# Reading a minibinder interface on a nematode F-box associated protein

An arginine in a target loop placed a positive charge beside a hydrophobic patch and an exposed strand edge. This site belonged to an F-box associated domain-containing protein from *Caenorhabditis nigoni*, and the binder was an 81-residue miniprotein. All structures here were modelled, and every binding effect is a prediction drawn from them.

Target sequence, possibly a single domain: MDQPNIMEIASISSILDPSRTLRNVSVPHVYSNYQHSFVKNAQQLSICTYTVVINQLAWVFGTMENQRFHFDLMDFHTPSANDYFQLVLAWLGAERRVGSMITLGLRTDQIGEEILELVRSRTERAESTERCVIAPLINGRKLQVSYAPLPEKIHLSTFLLTAKIMEGENSQKID

Starting binder: MSLALAERAYELARALGVPEDVAERIFDAVLNGEPYTYDDGDGFLVIVDPRSDDDDDDNDTVIAVVFDEDDDTLTILFIRN

Modelled complex:
């Protein structure tokens, strides 16, 4: 069974100026979609898919330059906490500016807490609060990883995990 | 096309802000395997393309596009059982 293909994206291009920067573009996981200017230029790239292929998603989040990413799963099979953590690590592997974020739809708070524990295990200097971990990054910046309940919308997720690049405290700007 | 697939298309359309009467037309179009387009003339566009697998009803899918100019959001959905 074929996934949506580039021709369907091209049909949308005939309706919308392909140079337009959209606030949010949500697509299924099909590699050819990531070549399209609407997807590359979007402020947020959301991926909603039935099949979790962590290595392919990790590649996407590690190479695309969008300011914000979102991933949600349309299948009842749930990725492990380590799978989600690998997506965060791949995303961190690219150069990310302050304010960049990735959000992941989670089925349970237990998965969220397990992801936070994985973040804590990567550094002894992590600071923890309820449902939130802040870990130091290279260059004096910080990674904030947190999860919170979210109402059910169009997918099976009930919690949302957010990983965000934060400015470090030793950076003082009076502008 | 299956009742479950039409119900899922209805639910996703409603979640994306599609008016109830239009979502009902989407349900009918998917159930009947017929393409459907809705344009409110004010920056909200829906395109629904049901795709039937003649050999196996379990492989039926729906491709849907929703563009909402007010939110500046383009959503492409690939829906299956």
């Amino acid at each position: 069974m074929d996934q949506p293909n580039i021709m369907e994206i091209a049909s949308i291009s005939s309706i919308l100026d392909p140079s337009r920067t959209l606030r949010n573009v949500s697509v299924p996981h099909v590699y050819s979609n990531y070549q399209h200017s609407f997807v590359k230029n979007a402020q947020q790239l959301s991926i909603c898919t039935y099949t979790v292929v962590i290595n392919q998603l990790a590649w996407v989040f590690g190479t695309m330059e969008n300011q914000r990413f979102h991933f949600d799963l349309m299948d009842f099979h749930t990725p492990s906490a380590n799978d989600y953590f690998q997506l965060v690590l791949a995303w961190l592997g690219a150069e990310r500016r302050v304010g960049s974020m990735i959000t992941l739809g989670l089925r349970t708070d237990q998965i969220g807490e397990e992801i936070l524990e994985l973040v804590r295990s990567r550094t002894e200097r992590a600071e923890s609060t309820e449902r939130c971990v802040i870990a130091p990054l290279i260059n004096g910046r910080k990674l904030q990883v947190s999860y919170a309940p979210l109402p059910e919308k169009i997918h099976l997720s009930t919690f949302l995990l957010t990983a965000k690049i934060m400015e470090g405290e030793n950076s003082q700007k009076i502008d | 096309m299956s009742l479950a697939l039409a119900e899922r298309a209805y639910e996703l359309a409603r979640a994306l802000g599609v008016p109830e009467d239009v979502a009902e037309r989407i349900f009918d179009a998917v159930l009947n395997g017929e393409p459907y387009t809705y344009d409110d003339g004010d920056g909200f566009l829906v395109i629904v393309d049901p795709r039937s697998d003649d050999d196996d009803d379990d492989n039926d899918t729906v491709i849907a596009v929703v563009f909402d100019e007010d939110d500046d959001t383009l959503t492409i959905l690939f829906i299956r059982n």

Initially, the binder's fourth strand paired with the target backbone at Arg23, Asn24 and Ser26. Binder Phe67, Leu74 and Ile76 rested on hydrophobic target residues, while binder Asp72 formed a salt bridge with that arginine, Arg20. Every change below is to the binder.

## Trial 1: p.Leu12Tyr + p.Asp53His + p.Phe78Asp

Benchmarked against the starting design, this variant ranked higher for predicted binding and was carried forward. In the first helix, Leu12 had only grazed target Met74; the larger Tyr12 packed against both Met74 and His155. Loop residue His53 brushed target Asp2. On the fourth strand, Asp78 kept phenylalanine's contacts with target Pro4 and Pro28 but lost Gln3. The tyrosine's reach plausibly helped, though no change was isolated.

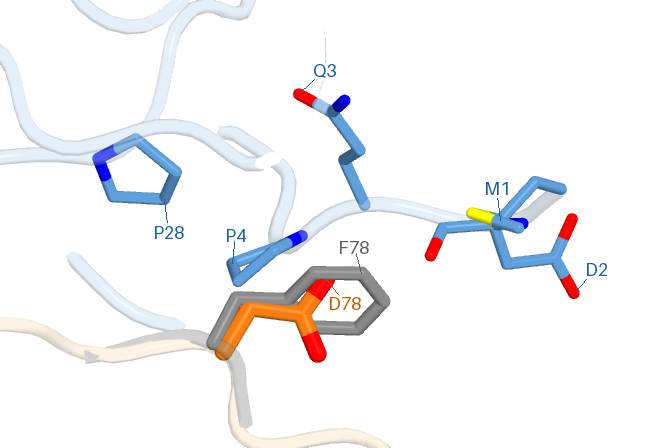
Binder p.Phe78Asp near target Gln3, Pro4 and Pro28, with the old side chain gray, the new one orange and target residues blue. The close-ups each come from a single predicted structure, whose polar contacts are dashed; only those that persist from model to model count as bonds in the text.

## Trial 2: p.Arg51Asn + p.Arg80Gln

The computed outcome was negative for binding relative to the best design so far. On the second strand, neutral Asn51 lost arginine's salt bridge to target Glu8. Near the C-terminus, Gln80 still held target Tyr50 but dropped a hydrogen bond to the target's Asp2 backbone. Both positions may have benefited from arginine's length and charge.

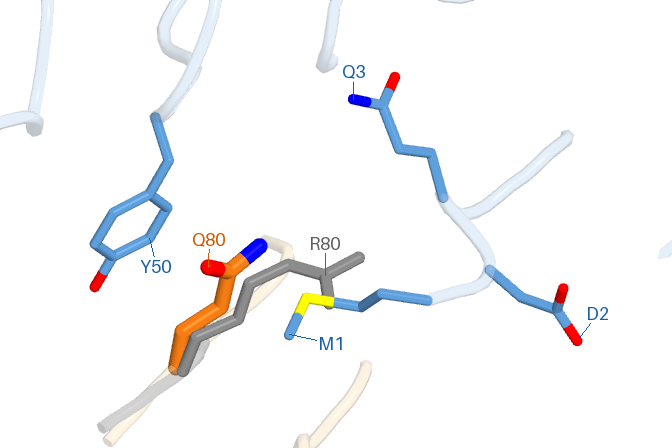
Binder p.Arg80Gln near target Asp2 and Tyr50.

## Trial 3: p.Asp72Gln + p.Thr73Ala + p.Leu74Asn

Predicted affinity trailed far behind the best design so far, and no reliable pose emerged. Along the pairing strand, Asp72 had bridged to target Arg20, Thr73 had hydrogen-bonded to Arg23, and Leu74 had nestled against Leu22, Val25 and Phe38. Removing a charge, a hydroxyl and a hydrophobic anchor together probably undermined the strand's attachment.

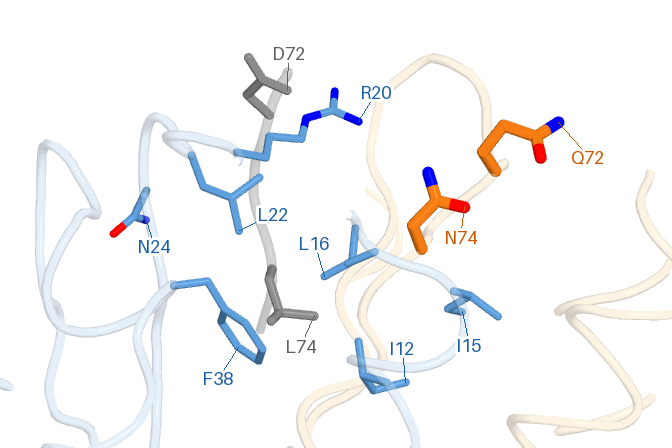
Binder p.Leu74Asn and p.Asp72Gln, overlaid on the earlier pose, near target Arg20, Leu22 and Phe38.

## Trial 4: p.Arg8Trp + p.Tyr12Phe + p.Arg80Ala

This binder greatly underperformed the best design so far in modelled binding. Helix residue Arg8 had skimmed target Tyr50, Tyr12 had touched Met74 and His155, and Arg80 had engaged Asp2 and Tyr50. None of the replacements held a steady contact, suggesting that this flank needed more than hydrophobicity.

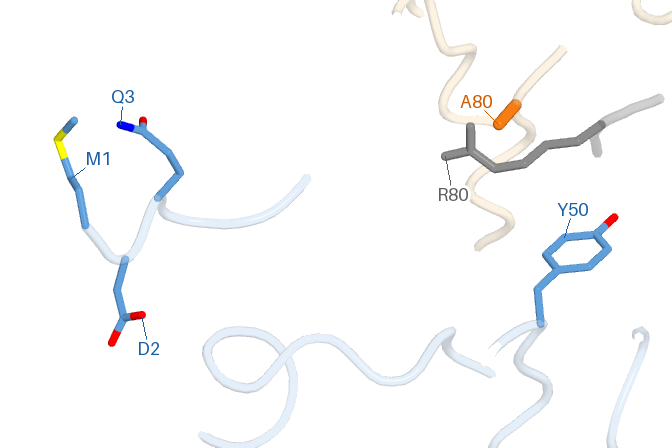
Binder p.Arg80Ala near target Asp2 and Tyr50.

## Trial 5: p.Ile76Arg + p.Arg80Gln

Against the best design so far, this variant ranked far lower for predicted binding. Arg76 preserved the strand's backbone pairing with target Ser26 but lost isoleucine's contact with Val27. Gln80 packed on target Tyr50 without the former hydrogen bonds. Because Gln80 also appeared in the milder loss of trial 2, placing a charge in hydrophobic surroundings at 76 was the likelier problem.

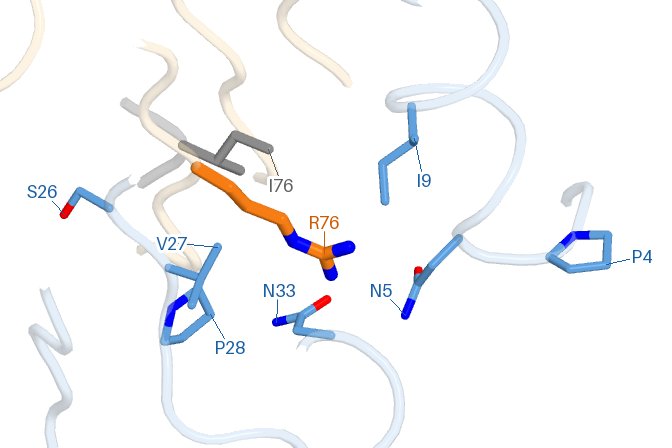
Binder p.Ile76Arg near target Ser26, Val27 and Pro28.

## Trial 6: p.Phe67Ile + p.Ile79Pro

The computed outcome was strongly negative against the best design so far, with no trustworthy placement of the binder. Phe67, on the third strand, had leaned on target Leu16, while Ile79 had scarcely reached Tyr50. Proline lacks a backbone NH and may have distorted the fourth strand; the shorter Ile67 could also have contributed.

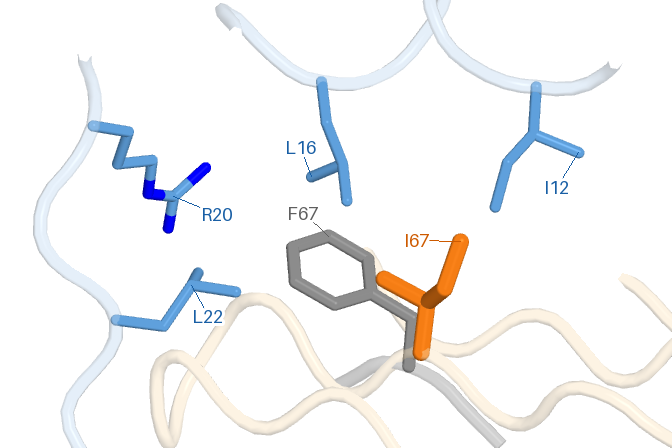
Binder p.Phe67Ile near target Leu16 and Leu22.

## Trial 7: p.Phe67Tyr + p.Leu77Val + p.Arg80Met

Expected affinity fell below that of the best design so far. Tyr67 retained target Leu16 and added a hydrogen bond to Arg20. However, the smaller Val77 lost leucine's contact with target Met74, and Met80 released Asp2 and Tyr50. Those losses may have outweighed the new bond.

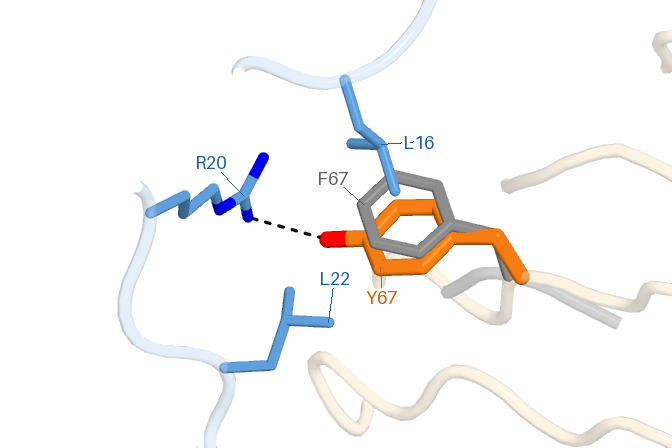
Binder p.Phe67Tyr near target Leu16 and Arg20.

## Trial 8: p.Thr73Asn + p.Ile76Tyr

In modelled binding, this pair underperformed the best design so far. Asn73 hydrogen-bonded to target Asn24, whereas threonine had bonded to Arg23. Tyr76 reached target Asn5, Ile6, Ile9 and the Pro4 backbone, but left Val27. Broader contact brought no advantage, perhaps because the ring fitted the strand edge less snugly than isoleucine.

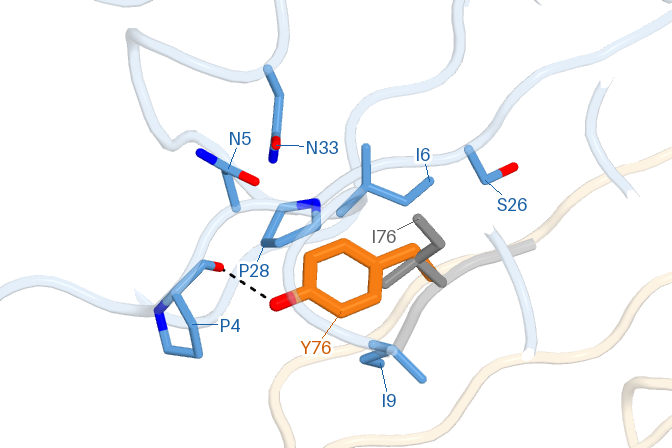
Binder p.Ile76Tyr near target Pro4, Ile9 and Pro28.

## Trial 9: p.Leu77Tyr + p.Arg80Tyr

Benchmarked against the best design so far, this variant ranked lower for predicted binding. Tyr77 gave up leucine's contact with target Met74. Tyr80 packed against target Tyr50 but lost the hydrogen bonds to it and to Asp2. Aromatic bulk apparently substituted poorly for the more flexible side chains.

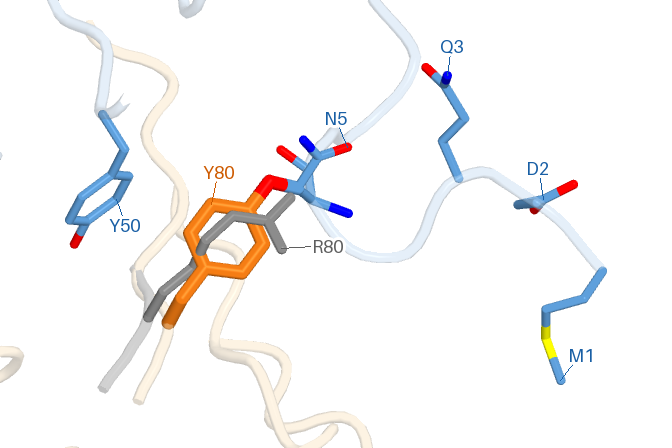
Binder p.Arg80Tyr near target Asp2 and Tyr50.

## Trial 10: p.Ile47Val + p.Arg51Glu + p.Asp71Ser

The computed result was sharply negative relative to the best design so far, and the pose shifted. Val47 lost a faint contact with target Ile12. Glu51 reversed the charge that had paired with target Glu8, and loop residue Ser71 surrendered aspartate's salt bridge and backbone hydrogen bond to Arg23. Losing both charge pairs plausibly let the binder slip.

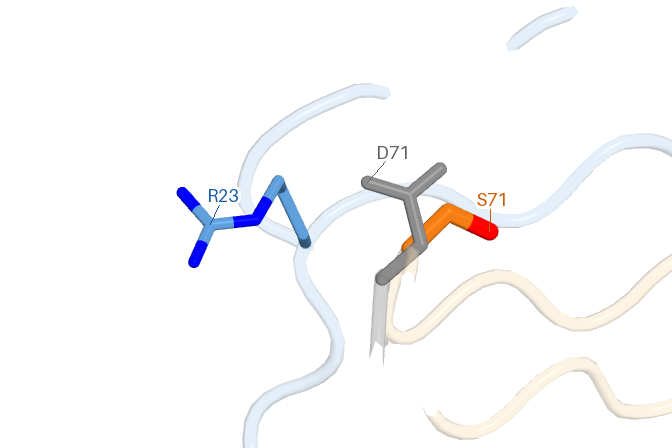
Binder p.Asp71Ser beside target Arg23.

## Trial 11: p.Phe67Trp + p.Arg80Glu

Predicted affinity trailed that of the best design so far. Trp67 traded target Leu16 for Ile12, Ile15, Arg20 and Leu22, while binder Leu45 lost target Ile15, possibly through crowding. Glu80 retained target Tyr50 but lost Asp2, whose negative charge could have repelled it.

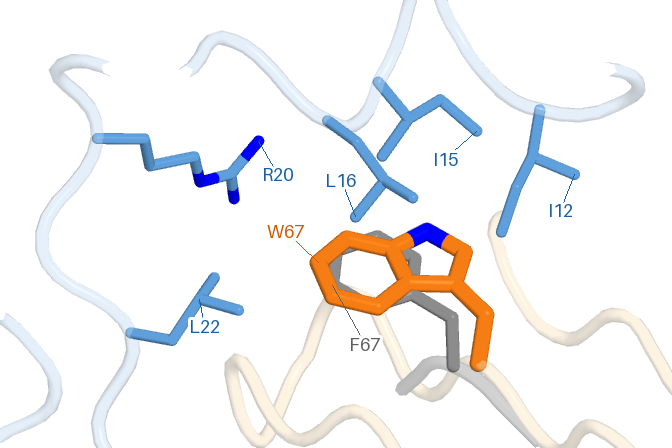
Binder p.Phe67Trp near target Ile12, Ile15, Leu16, Arg20 and Leu22.

## Trial 12: p.Phe67Tyr + p.Leu74Gln

This binder fell far short of the best design so far in modelled binding and had no dependable pose. Phe67 had contacted target Leu16, and Leu74 had sat against Leu22, Val25 and Phe38. Since Tyr67 had allowed a pose in trial 7, suspicion fell on the polar Gln74 facing a hydrophobic patch.

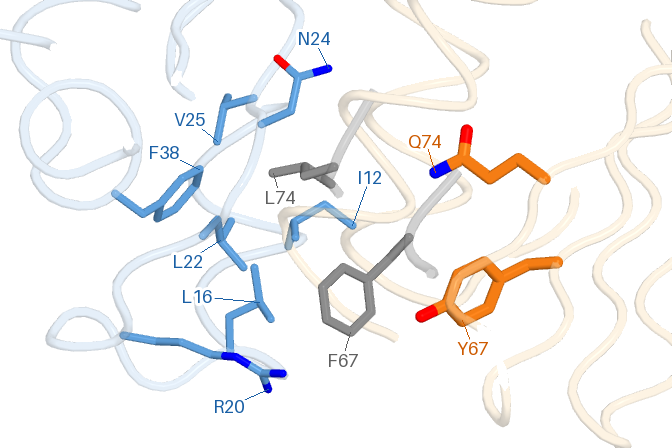
Binder p.Leu74Gln and p.Phe67Tyr, overlaid on the earlier pose, near target Leu16, Leu22, Val25 and Phe38.

## Trial 13: p.Glu69Asp + p.Asp72Glu

Against the best design so far, this variant ranked higher for predicted binding and replaced it. Loop residue Glu69 had hardly met target Arg20, but the shorter Asp69 formed a salt bridge with it. The longer Glu72 kept its own bridge and backbone pairing while adding packing against target Arg23. With charge unchanged, better placement of the carboxylates was the likely explanation.

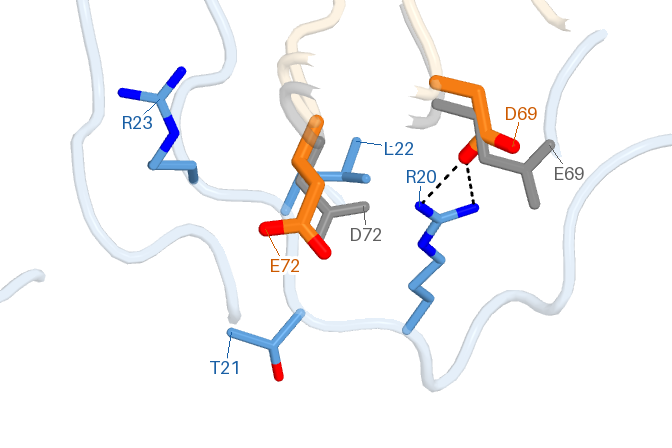
Binder p.Asp72Glu and p.Glu69Asp near target Arg20, Leu22 and Arg23.

## Trial 14: p.Met1Ser + p.Thr37Ser

The computed outcome was essentially flat, so the best design so far stayed in place. Neither the N-terminal residue nor position 37, on the first strand, touched the target steadily before or after, which was consistent with the negligible effect.

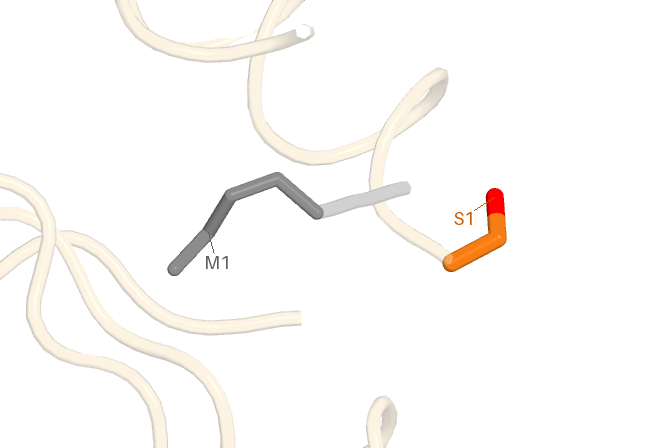
Binder p.Met1Ser, with the old binder overlaid on the new pose and no target residue close enough to draw.

## Trial 15: p.Asp69Phe + p.Leu77Phe

Expected affinity was below that of the best design so far. Phe69 exchanged the salt bridge to target Arg20 for a glancing touch on Leu16. Position 77 had no steady contact here with either side chain, making the missing carboxylate the more probable cause.

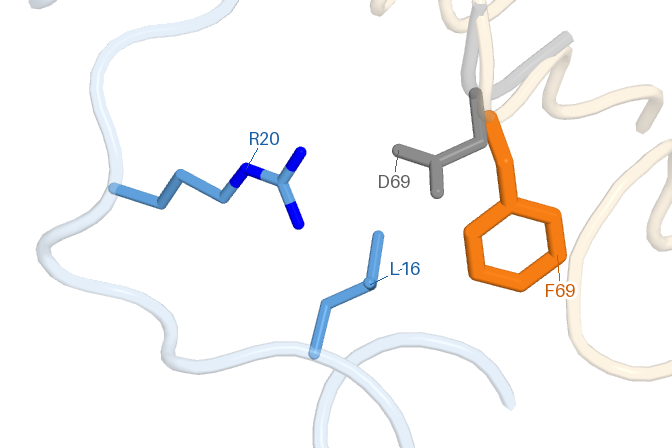
Binder p.Asp69Phe near target Leu16 and Arg20.

## Trial 16: p.Leu45Ile + p.Asp60Trp + p.Val65Ile

This binder underperformed the best design so far in modelled binding. On the second and third strands, Ile45 gained target Ile15, and Ile65 added Glu8 to valine's contact with Ile12. Loop position 60 remained unengaged. These contacts did not explain the decline, although binder Asp71 also lost its salt bridge to target Arg23.

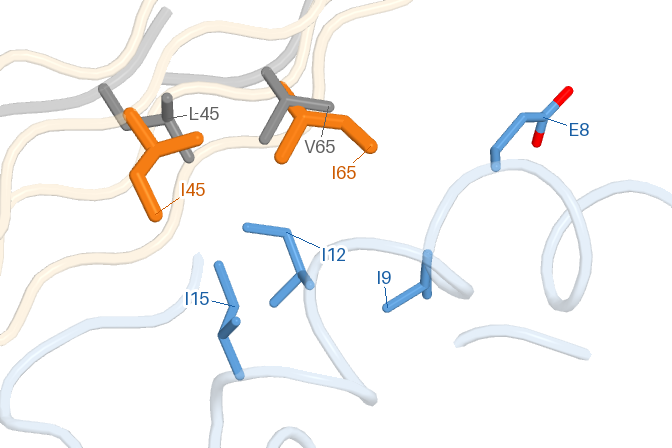
Binder p.Val65Ile and p.Leu45Ile near target Glu8, Ile12 and Ile15.

## Trial 17: p.Asp69Val + p.Ile76Val + p.Asp78Ser

Benchmarked against the best design so far, this variant ranked far lower for predicted binding. Val69 lost the bridge to target Arg20. Val76, one carbon smaller than isoleucine, kept target Val27 and Pro28 but no longer reached Ile9. Ser78 made only light contacts where aspartate had packed on target Pro28. These losses probably accumulated.

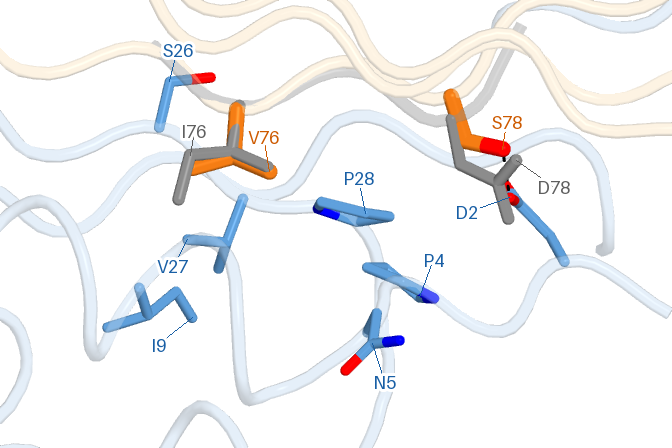
Binder p.Ile76Val and p.Asp78Ser near target Ile9, Val27 and Pro28.

## Trial 18: p.His53Met + p.Leu74Tyr

The computed outcome was strongly negative against the best design so far, and no credible pose was found. His53 had lacked steady contacts, whereas Leu74 had fitted among target Ile12, Leu22 and Val25. Like asparagine and glutamine, tyrosine brought a polar group to this patch, and its ring may also have been too large.

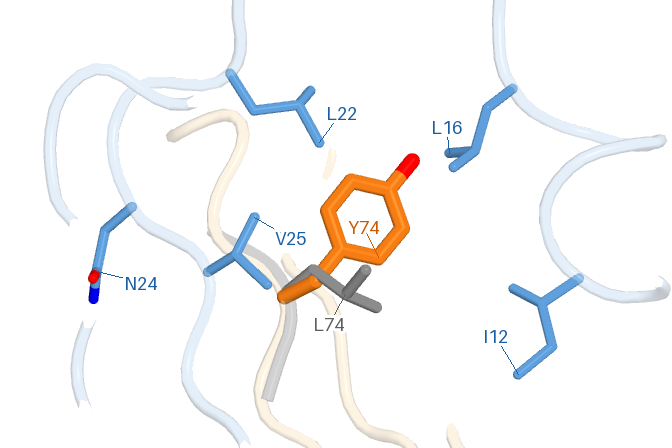
Binder p.Leu74Tyr near target Ile12, Leu22 and Val25.

## What the predictions favored

The overall best came from trial 13 and carried p.Leu12Tyr + p.Asp53His + p.Glu69Asp + p.Asp72Glu + p.Phe78Asp. Its interface was modelled with confidence, and its predicted binding exceeded the starting design's.

Final binder: MSLALAERAYEYARALGVPEDVAERIFDAVLNGEPYTYDDGDGFLVIVDPRSHDDDDDNDTVIAVVFDDDDETLTILDIRN

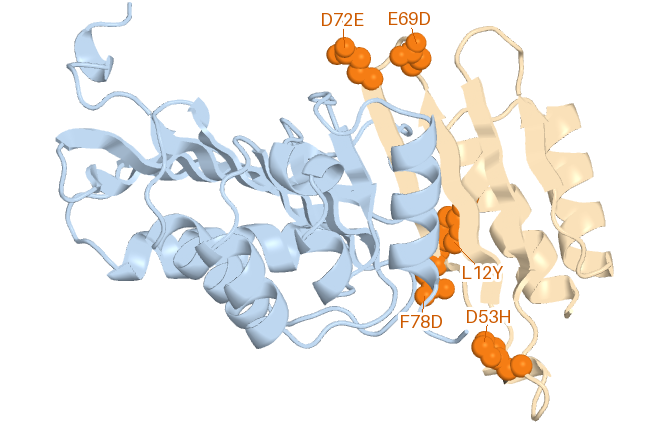
The final complex, with the target pale blue, the binder pale orange and side chains differing from the start as orange spheres.

The predictions favored a binder strand paired with target Arg23 through Ser26 and anchored by medium-sized aliphatic side chains: Leu74 against target Ile12, Leu22 and Val25, and Ile76 against Ile9, Val27 and Pro28. Binder Phe67 covered target Leu16 and Leu22. Beside this core, they favored acids, with binder Asp69 and Glu72 meeting target Arg20, and Asp71 meeting Arg23. On the other flank, they favored binder Tyr12 against target Met74 and His155, and Arg80 against Tyr50.

Designs fared worse in the models with polar or oversized residues at binder positions 74 and 76, a smaller one at 76, proline in the pairing strand, loss of those acids, or replacement of Arg51 or Arg80. Because changes always came in groups, each of these preferences remained an inference.